# Design review of a minibinder against RsmD

The target was RsmD, the 16S rRNA (guanine(966)-N(2))-methyltransferase of a Cloacimonadota bacterium, or possibly one domain of it. The site spanned several strands and the adjoining helices and loop, with positively charged side chains beside a nonpolar patch.

Target sequence: MRVIGGIAKNKKLISGYDNVRPTSDRIKETLFNLLGNIKGTYFLDLFAGTGNIGIEAISRGTASVCFVEKSFNLCKTIKENLRLTCFEQKGRVFNKEVNKNLFSFFKNKCFIFDVIFADPPYEKGIVKKIFDIIDFDIVPKDGIFVLQHSVREKVNNKAIREVKIGDTLLSFYERNT

Starting binder, 78 residues: MTELERRAEELIALARAEAEAAGGDDPEDPNYQFYAGIAEDVADLLWAYQINPGMTDEEYMEALNRFKQEFEDYKAAN

Computed backbone of the complex, before any changes:
């Protein structure tokens, strides 16, 4: 697995060995094409896995990425991938679950994010709950939330854009004022 | 170096020193855990201020003052 765009293009990343869904280059390319110019933005990578998406964001010019991953071993992998790409100063790894306490944690420490990306485990019911969990106080008015989910997982919130890639949807949402 | 950065670094250093004094060789010691936790919380705030800025300087200073008050209250009680 490698960085496909930006200043670290073609740098190889360490893949997790067990229970980690590979992110396709097609999904990654589509996501960043649709996000457009992310230079200088603050990015939150929820369910970060090996850090593939967040590290791609740094390579394409985000100012910083916060990675949230509940697996201690995957957090170690994210840190090593940050080292391999020389992005240690732009990434911060949080070994935490994605829940309401996480968003309170970020709010209490004055974090703010222009883009939130979430790739939760498919078909585990998390997608239905994600909008009850996200606290938009840590997102500015023009901020974007992106959800990667199965075409079989219905979301009641109305996306401003959806793109289908095989059995995967990328759904984009704006902060409600 | 800004005033916020100076005060944050000072509190991190104080909290780390208290953690070491309380039980630097026992990570399960409750006093160690509290002081190490404060140091980590303030380091996260400092990183947000330096690398992930998006709030006002007043808001960052208010958060720092809350962590400083938590540190002082705990130290006075223990």
């Amino acid at each position: 697995m490698r960085v496909i765009g930006g200043i670290a293009k073609n740098k190889k990343l360490i893949s997790g060995y067990d229970n980690v869904r590979p992110t396709s280059d097609r999904i990654k390319e589509t996501l960043f094409n649709l996000l457009g110019n992310i230079k200088g933005t603050y990015f939150l990578d929820l369910f970060a896995g090996t850090g593939n998406i967040g590290i791609e964001a740094i390579s394409r010019g985000t100012a910083s990425v916060c990675f949230v991953e509940k697996s201690f071993n995957l957090c170690k992998t994210i840190k090593e991938n940050l080292r391999l790409t020389c992005f240690e100063q732009k990434g911060r790894v949080f070994n935490k679950e994605v829940n309401k306490n996480l968003f309170s944690f970020f709010k209490n420490k004055c974090f703010i994010f222009d883009v939130i990306f979430a790739d939760p485990p498919y078909e585990k019911g998390i997608v239905k709950k994600i909008f009850d969990i996200i606290d938009f106080d840590i997102v500015p008015k023009d901020g974007i939330f992106v959800l990667q989910h199965s075409v079989r997982e219905k979301v009641n919130n109305k996306a401003i854009r959806e793109v289908k890639i095989g059995d995967t949807l990328l759904s984009f949402y704006e902060r409600n004022t | 170096m800004t005033e916020l950065e100076r005060r944050a670094e000072e509190l991190i250093a104080l909290a780390r020193a208290e953690a070491e004094a309380a039980g630097g060789d026992d990570p399960e010691d409750p006093n160690y855990q509290f002081y190490a936790g404060i140091a980590e919380d303030v380091a996260d705030l400092l990183w947000a201020y330096q690398i992930n800025p998006g709030m006002t300087d007043e808001e960052y200073m208010e958060a720092l003052n809350r962590f400083k008050q938590e540190f002082e209250d705990y130290k006075a009680a223990n």

Helix 2 of the starting binder supplied most of the interface. Its Asp41 paired with target Lys109, its Asp44 paired with target Arg92 and Lys109, and its Trp47 lay across the strands. The following loop met target Tyr42, Ser64, Cys110 and Ile112, while helix 3 bordered target Asn108 through Cys110.

All structures and binding outcomes here are predictions, with no experimental measurements behind them. Each mutant was made from, and compared with, the best design up to that point, called the baseline. Every change was in the binder.

1. Ala43Tyr was predicted to make a worse binder than the baseline. Alanine had only grazed target Arg92, whereas tyrosine rested against it. However, binder Trp47 and Asn52 both lost their contact with target Ser64. The bulky ring may have shifted helix 2, gaining one contact at the expense of others.

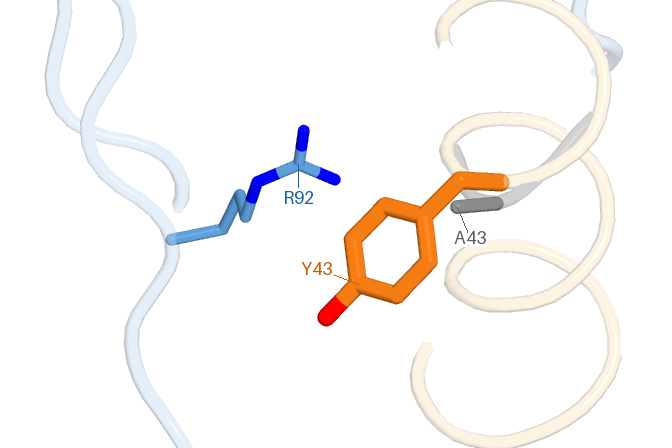
Ala43Tyr beside target Arg92, with the old side chain in gray, the new one in orange and the target in blue. Each close-up shows one of several predicted models, with close polar atoms joined by dashes; the discussion ignores those that don't recur across predictions.

2. Following Tyr60Leu, the modelled complex was far less stable. Tyrosine had reached from helix 3 to target Cys110, and with leucine the binder had no reliable placement. The shorter, nonaromatic side chain may have failed to cover the cysteine or to support the binder's own helices.

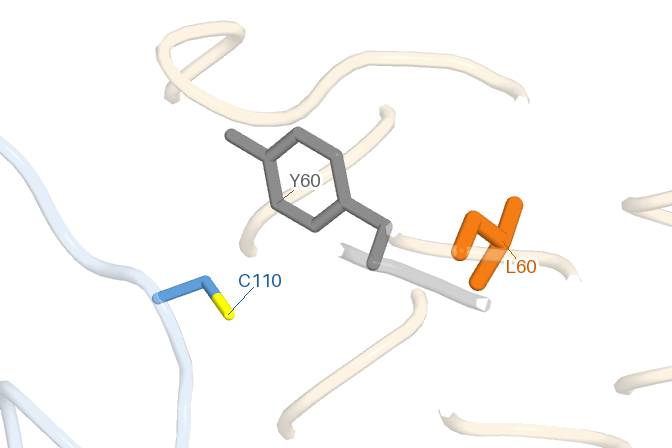
Tyr60Leu with target Cys110.

3. In the computed complex, Asp41Glu + Asp44Ser + Leu45Val bound far less favorably than the baseline. Both aspartates had formed salt bridges to target Lys109, binder Asp44 had another to target Arg92, and the leucine had touched target Lys109 and Cys110. No dependable bound arrangement emerged. Lost charge and altered reach were plausible causes, but their effects could not be separated.

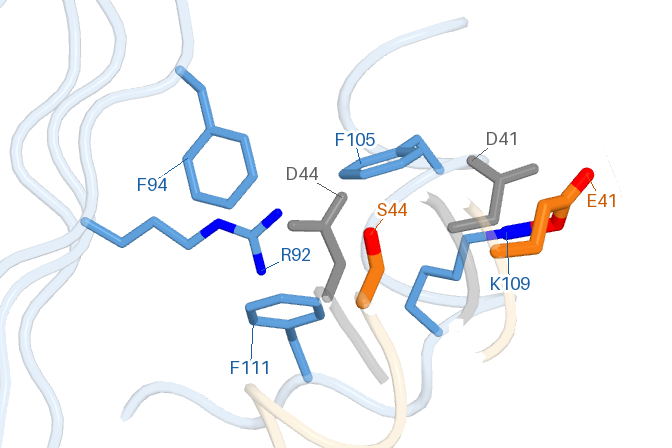
Asp44Ser and Asp41Glu among target Arg92, Phe94, Phe105, Lys109 and Phe111.

4. With Asn52Val, predicted affinity decreased sharply relative to the baseline. This loop asparagine had leaned on target Tyr42 and hydrogen-bonded to target Ser64 and the backbone of target Ile112. Valine's side chain can make neither bond, which may explain why the mutant could not be placed with confidence.

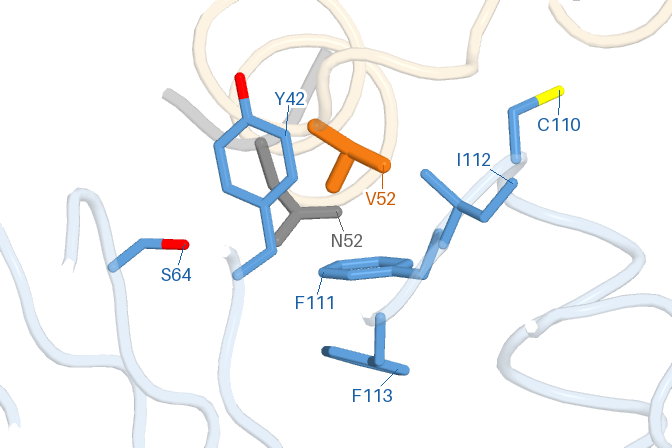
Asn52Val laid onto the earlier design's pose, near target Tyr42, Ser64 and Ile112.

5. Leu45Met + Ala48Gly + Asn52Leu left expected affinity greatly diminished. Binder Leu45 had covered target Lys109 and Cys110, binder Ala48 had fitted against target Phe111, and the asparagine had supplied hydrogen bonds. The new contacts were uncertain. Leucine at 52 lacks a polar tip and glycine tends to loosen helices, so either could have contributed.

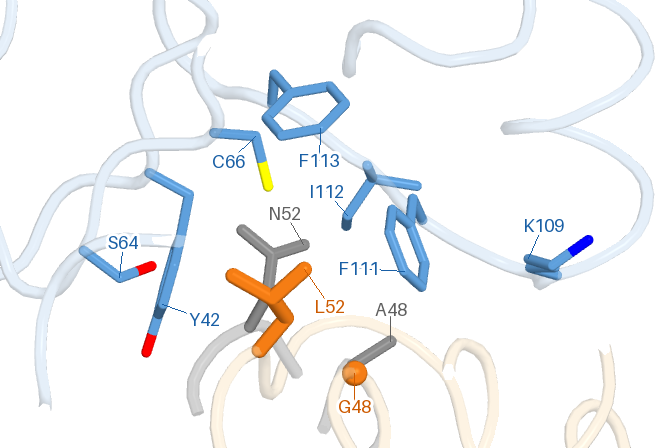
Asn52Leu and Ala48Gly near target Tyr42, Ser64, Phe111 and Ile112.

6. Between Leu45Tyr + Met55Tyr + Phe67Glu and the baseline, the predicted binding advantage went heavily to the baseline. The original nonpolar side chains had clustered around target Lys109 and Cys110, and the mutant had no well-defined position. The rings may have crowded this patch, or glutamate may have been costly to bury, even near a lysine.

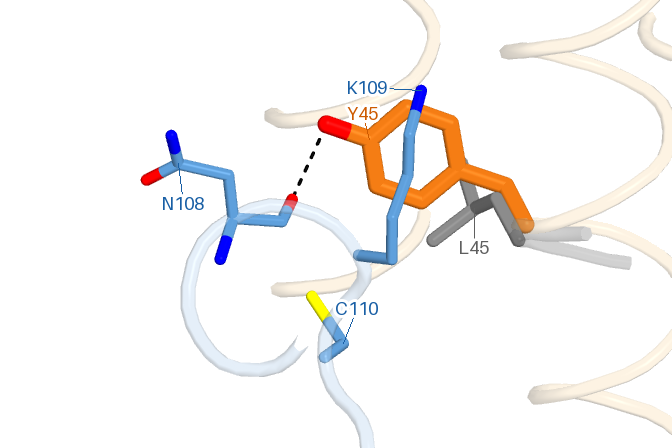
Leu45Tyr with target Asn108, Lys109 and Cys110.

7. Ala43Lys + Asn52Gln + Glu59Asp was predicted to be about neutral and was not carried forward. Glutamine preserved the contact with target Tyr42 and the bond to the target Ile112 backbone, lost the bond to target Ser64, and reached target Phe111. Binder positions 43 and 59 stayed peripheral. Elsewhere, binder Asp44 lost its bridge to target Lys109, and binder Pro53 no longer rested on target Tyr42. Keeping an amide at 52 may have made the combination tolerable.

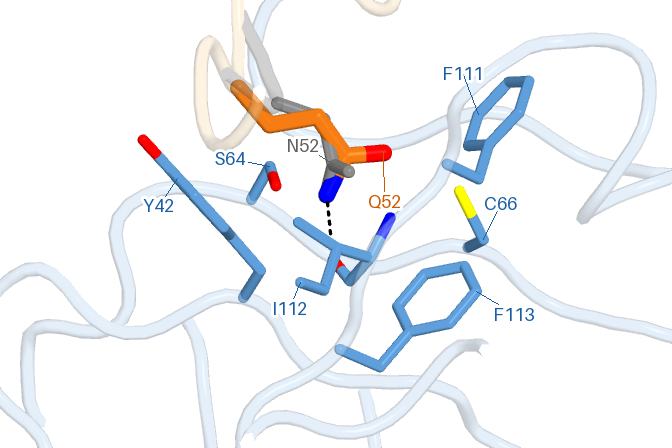
Asn52Gln near target Tyr42, Ser64, Phe111 and Ile112.

8. After Asp44Gly + Glu59Lys + Arg66Glu, the complex was computed to be much less stable. The changes removed the carboxylate that bridged target Arg92 and Lys109, reversed a charge near target Cys110, and replaced the arginine bonded to the target Asn108 backbone. No trustworthy binding mode remained. The missing salt bridges were a likely cause, though not an isolated one.

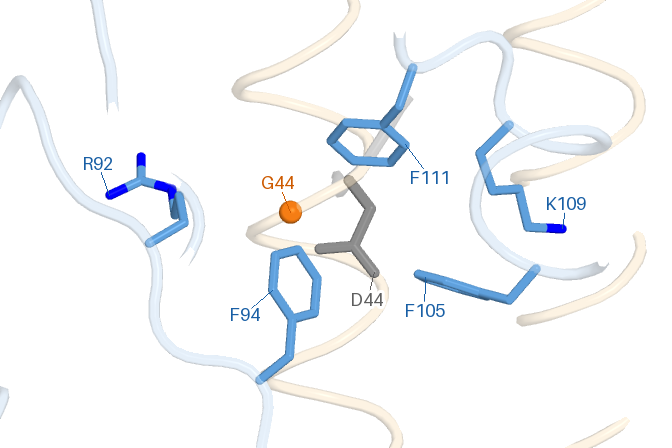
Asp44Gly among target Arg92, Phe94, Phe105, Lys109 and Phe111.

9. As modelled, Asp44Lys bound far less favorably than the baseline. Aspartate had paired with target Arg92 and Lys109 and touched target Phe111, whereas the lysine mutant could not be positioned reliably. A positive charge between two positive target residues probably turned attraction into repulsion.

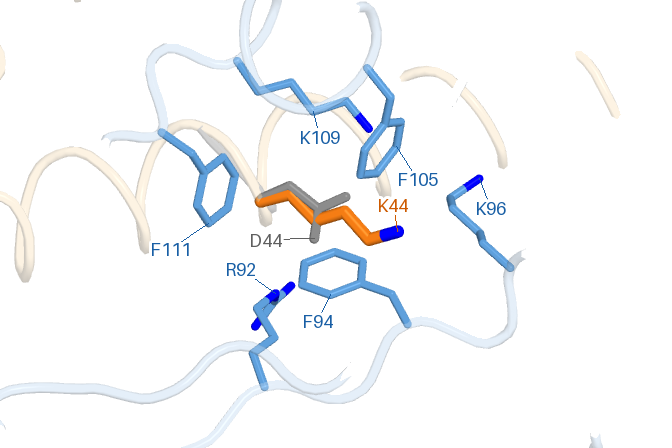
Asp44Lys laid onto the earlier design's pose, near target Arg92, Lys96, Lys109 and Phe111.

10. With Ala21Asp + Ile51Asn + Asn52His, predicted affinity fell far below the baseline. Binder position 51, previously in marginal contact, gained a hydrogen bond from its backbone to target Ser64. Histidine kept the interactions of the asparagine it replaced and added packing against target Ser64, Phe111 and Phe113. Binder position 21, in helix 1, had no steady target contact before or after. These contacts did not explain the loss.

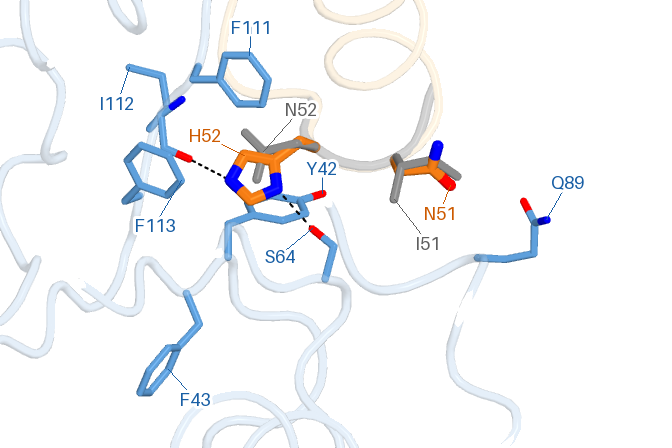
Asn52His and Ile51Asn near target Tyr42, Ser64, Gln89, Phe111 and Phe113.

11. Met55Ile + Tyr60Trp + Arg66Ala greatly diminished expected affinity. Methionine and tyrosine had both lain against target Cys110, and arginine had bonded to the target Asn108 backbone. The mutant's placement was unresolved. Reshaping the surface around the cysteine, losing the hydrogen bond, or both could have been responsible.

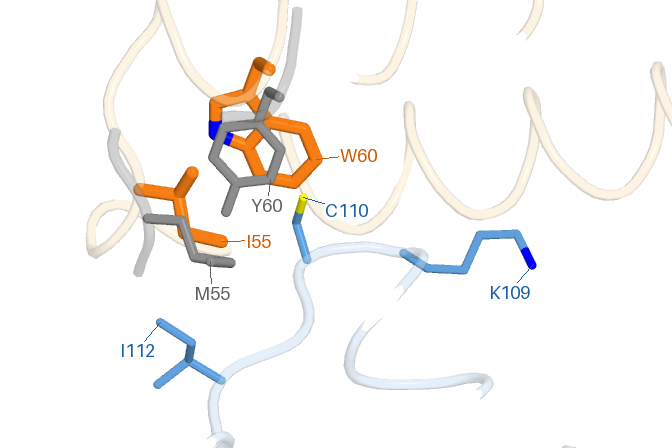
Met55Ile and Tyr60Trp with target Lys109, Cys110 and Ile112.

12. Set against the baseline, Ile51His had the advantage in predicted binding. Isoleucine had only brushed target Tyr42, Ala63, Ser64 and Gln89. Histidine bonded through its backbone to target Ser64 and through its side chain to the backbone of target Gln89. This polar anchoring at the end of helix 2 apparently outweighed two losses, the binder Asp44 bridge to target Lys109 and the binder Asn52 bond to target Ser64. The mutant became the baseline.

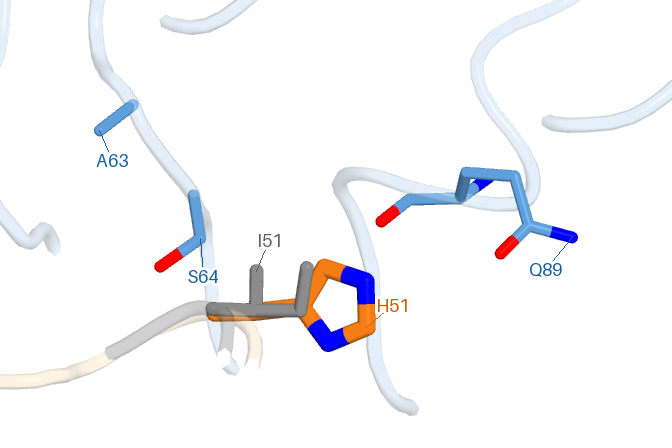
Ile51His with target Ala63, Ser64 and Gln89.

13. Following Trp47Val, the predicted complex was far less stable. The broad indole ring had covered target Ser64, Cys66, Gly91, Arg92 and Phe111, and without it no convincing bound structure appeared. Valine was probably too small to span that surface, and it is also a poor helix former.

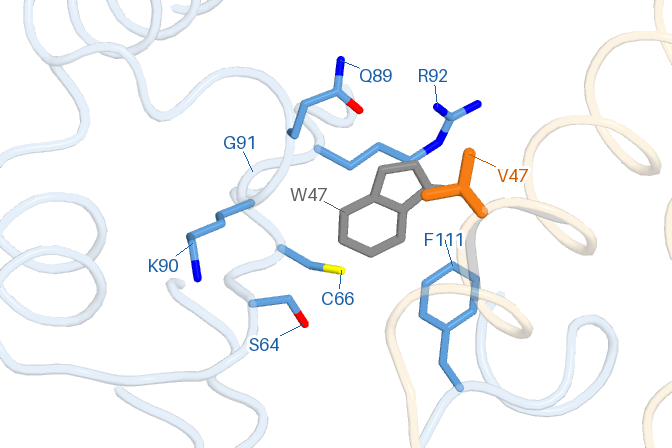
Trp47Val laid onto the earlier design's pose, near target Ser64, Cys66, Gly91, Arg92 and Phe111.

14. In the modelled complex, Asp41Glu bound much less favorably than the baseline. Both acids lay against target Lys109 and formed a salt bridge with it, so the contacts offered no explanation. The extra methylene may have introduced strain or flexibility, and conserving the charge was evidently not enough.

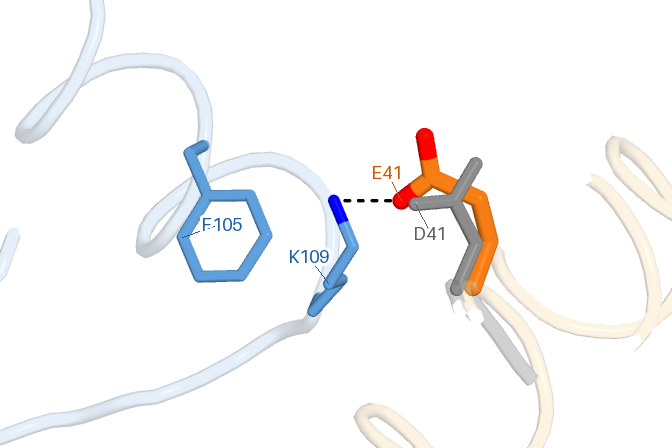
Asp41Glu with target Phe105 and Lys109.

15. With Asn52Ser, computed affinity dropped steeply. In this baseline, asparagine had touched target Tyr42 and Phe111 and bonded to the target Ile112 backbone. The serine mutant had no dependable placement. Although polar, serine may have been too short to make the same bond while filling the space beside the rings.

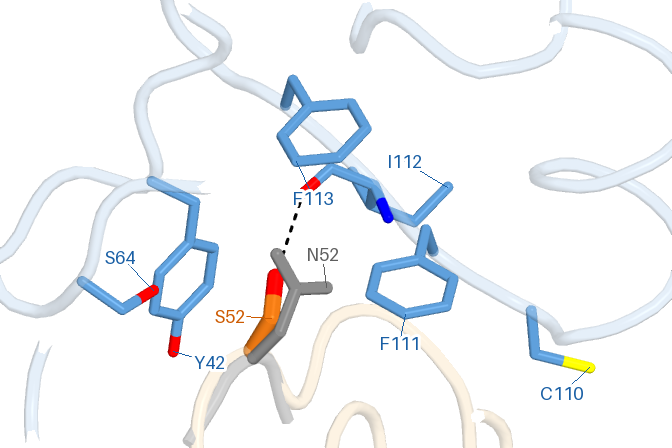
Asn52Ser near target Tyr42, Ser64, Phe111 and Ile112.

16. Ala43Glu + Met55Lys + Glu59Asp improved predicted affinity over the baseline. Lysine lay against target Cys110 as methionine had, while binder positions 43 and 59 still only skimmed target Arg92 and Cys110, respectively. The contacts therefore left the gain unexplained. Longer-range attraction between the new glutamate and target Arg92 was possible, but no single change could be credited. All three were carried forward.

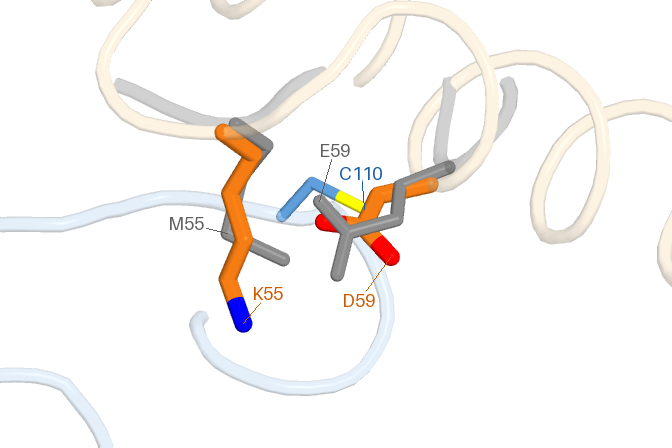
Met55Lys and Glu59Asp with target Cys110.

17. Between Asp44Leu + Asn52His + Asp59Ser and the baseline, predicted binding strongly favored the baseline. Binder Asp44 had bridged to target Arg92, binder Asn52 had held the target Ile112 backbone, and binder Asp59 had been marginal. The new interface could not be defined. Losing the acid at 44 fitted the earlier setbacks there, although the other changes may also have mattered.

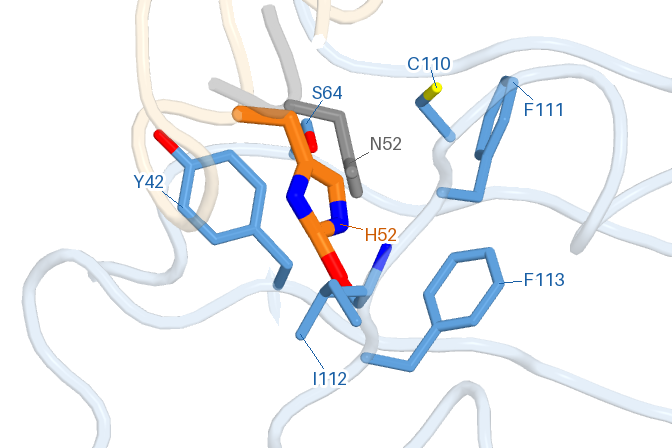
Asn52His near target Tyr42, Ser64, Phe111, Ile112 and Phe113.

18. Leu4Phe + Glu43Asp + Glu62Asp held the predicted binding advantage over the baseline. Aspartate at 43 formed a salt bridge with target Arg92, which glutamate had scarcely touched. Binder Asp44 regained its bridge to target Lys109, while binder Arg66 lost its bond to the target Asn108 backbone. Binder positions 4 and 62 made no steady target contact in either form. Better charge pairing was the likeliest explanation, though indirect effects of those two changes could not be excluded. All three were kept.

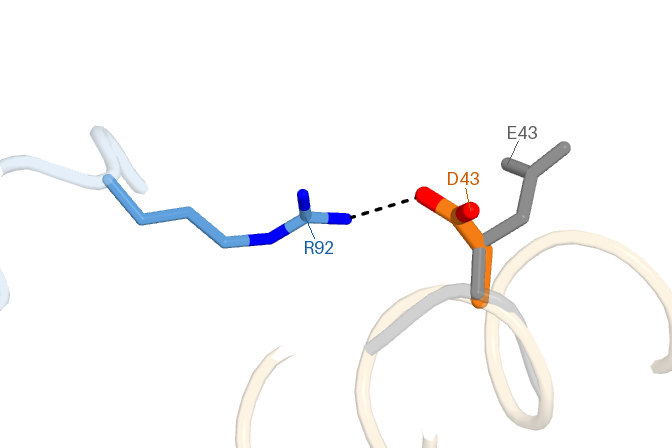
Glu43Asp with target Arg92.

The best design overall was mutant 18, which differed from the start by Leu4Phe + Ala43Asp + Ile51His + Met55Lys + Glu59Asp + Glu62Asp. It was predicted to bind far better than the starting design, and its interface was modelled with confidence.

Final binder: MTEFERRAEELIALARAEAEAAGGDDPEDPNYQFYAGIAEDVDDLLWAYQHNPGKTDEDYMDALNRFKQEFEDYKAAN

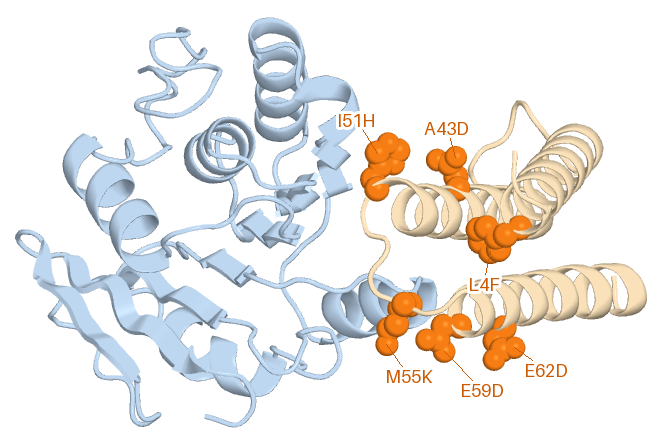
The whole final complex, with the target in pale blue, the binder in pale orange and the side chains that differ from the start as orange spheres.

The predictions favored an acidic face on binder helix 2 opposite target Arg92 and Lys109, with aspartate at positions 41, 43 and 44. Glutamate was a poor substitute at 41, and every mutant lacking the acid at 44 fared much worse. Support for aspartate at 43 was less direct, since it arrived with other changes.

They also favored aromatic packing, with binder Trp47 across the target strands and binder Tyr60 against target Cys110. Binder Leu45, Ala48 and Phe67 completed the nonpolar surface, though none was changed alone, and position 55 accepted a long, unbranched methionine or lysine. Where helix 2 met the loop, the preference was for side chains that bonded to the target backbone, with histidine at 51 and an amide at 52, either asparagine or possibly glutamine.

On these predictions, the binder changes to avoid were a positive charge at 44, a longer acid at 41, tyrosine at 43, smaller aliphatic residues at 47 or 60, and a short or nonpolar replacement at 52.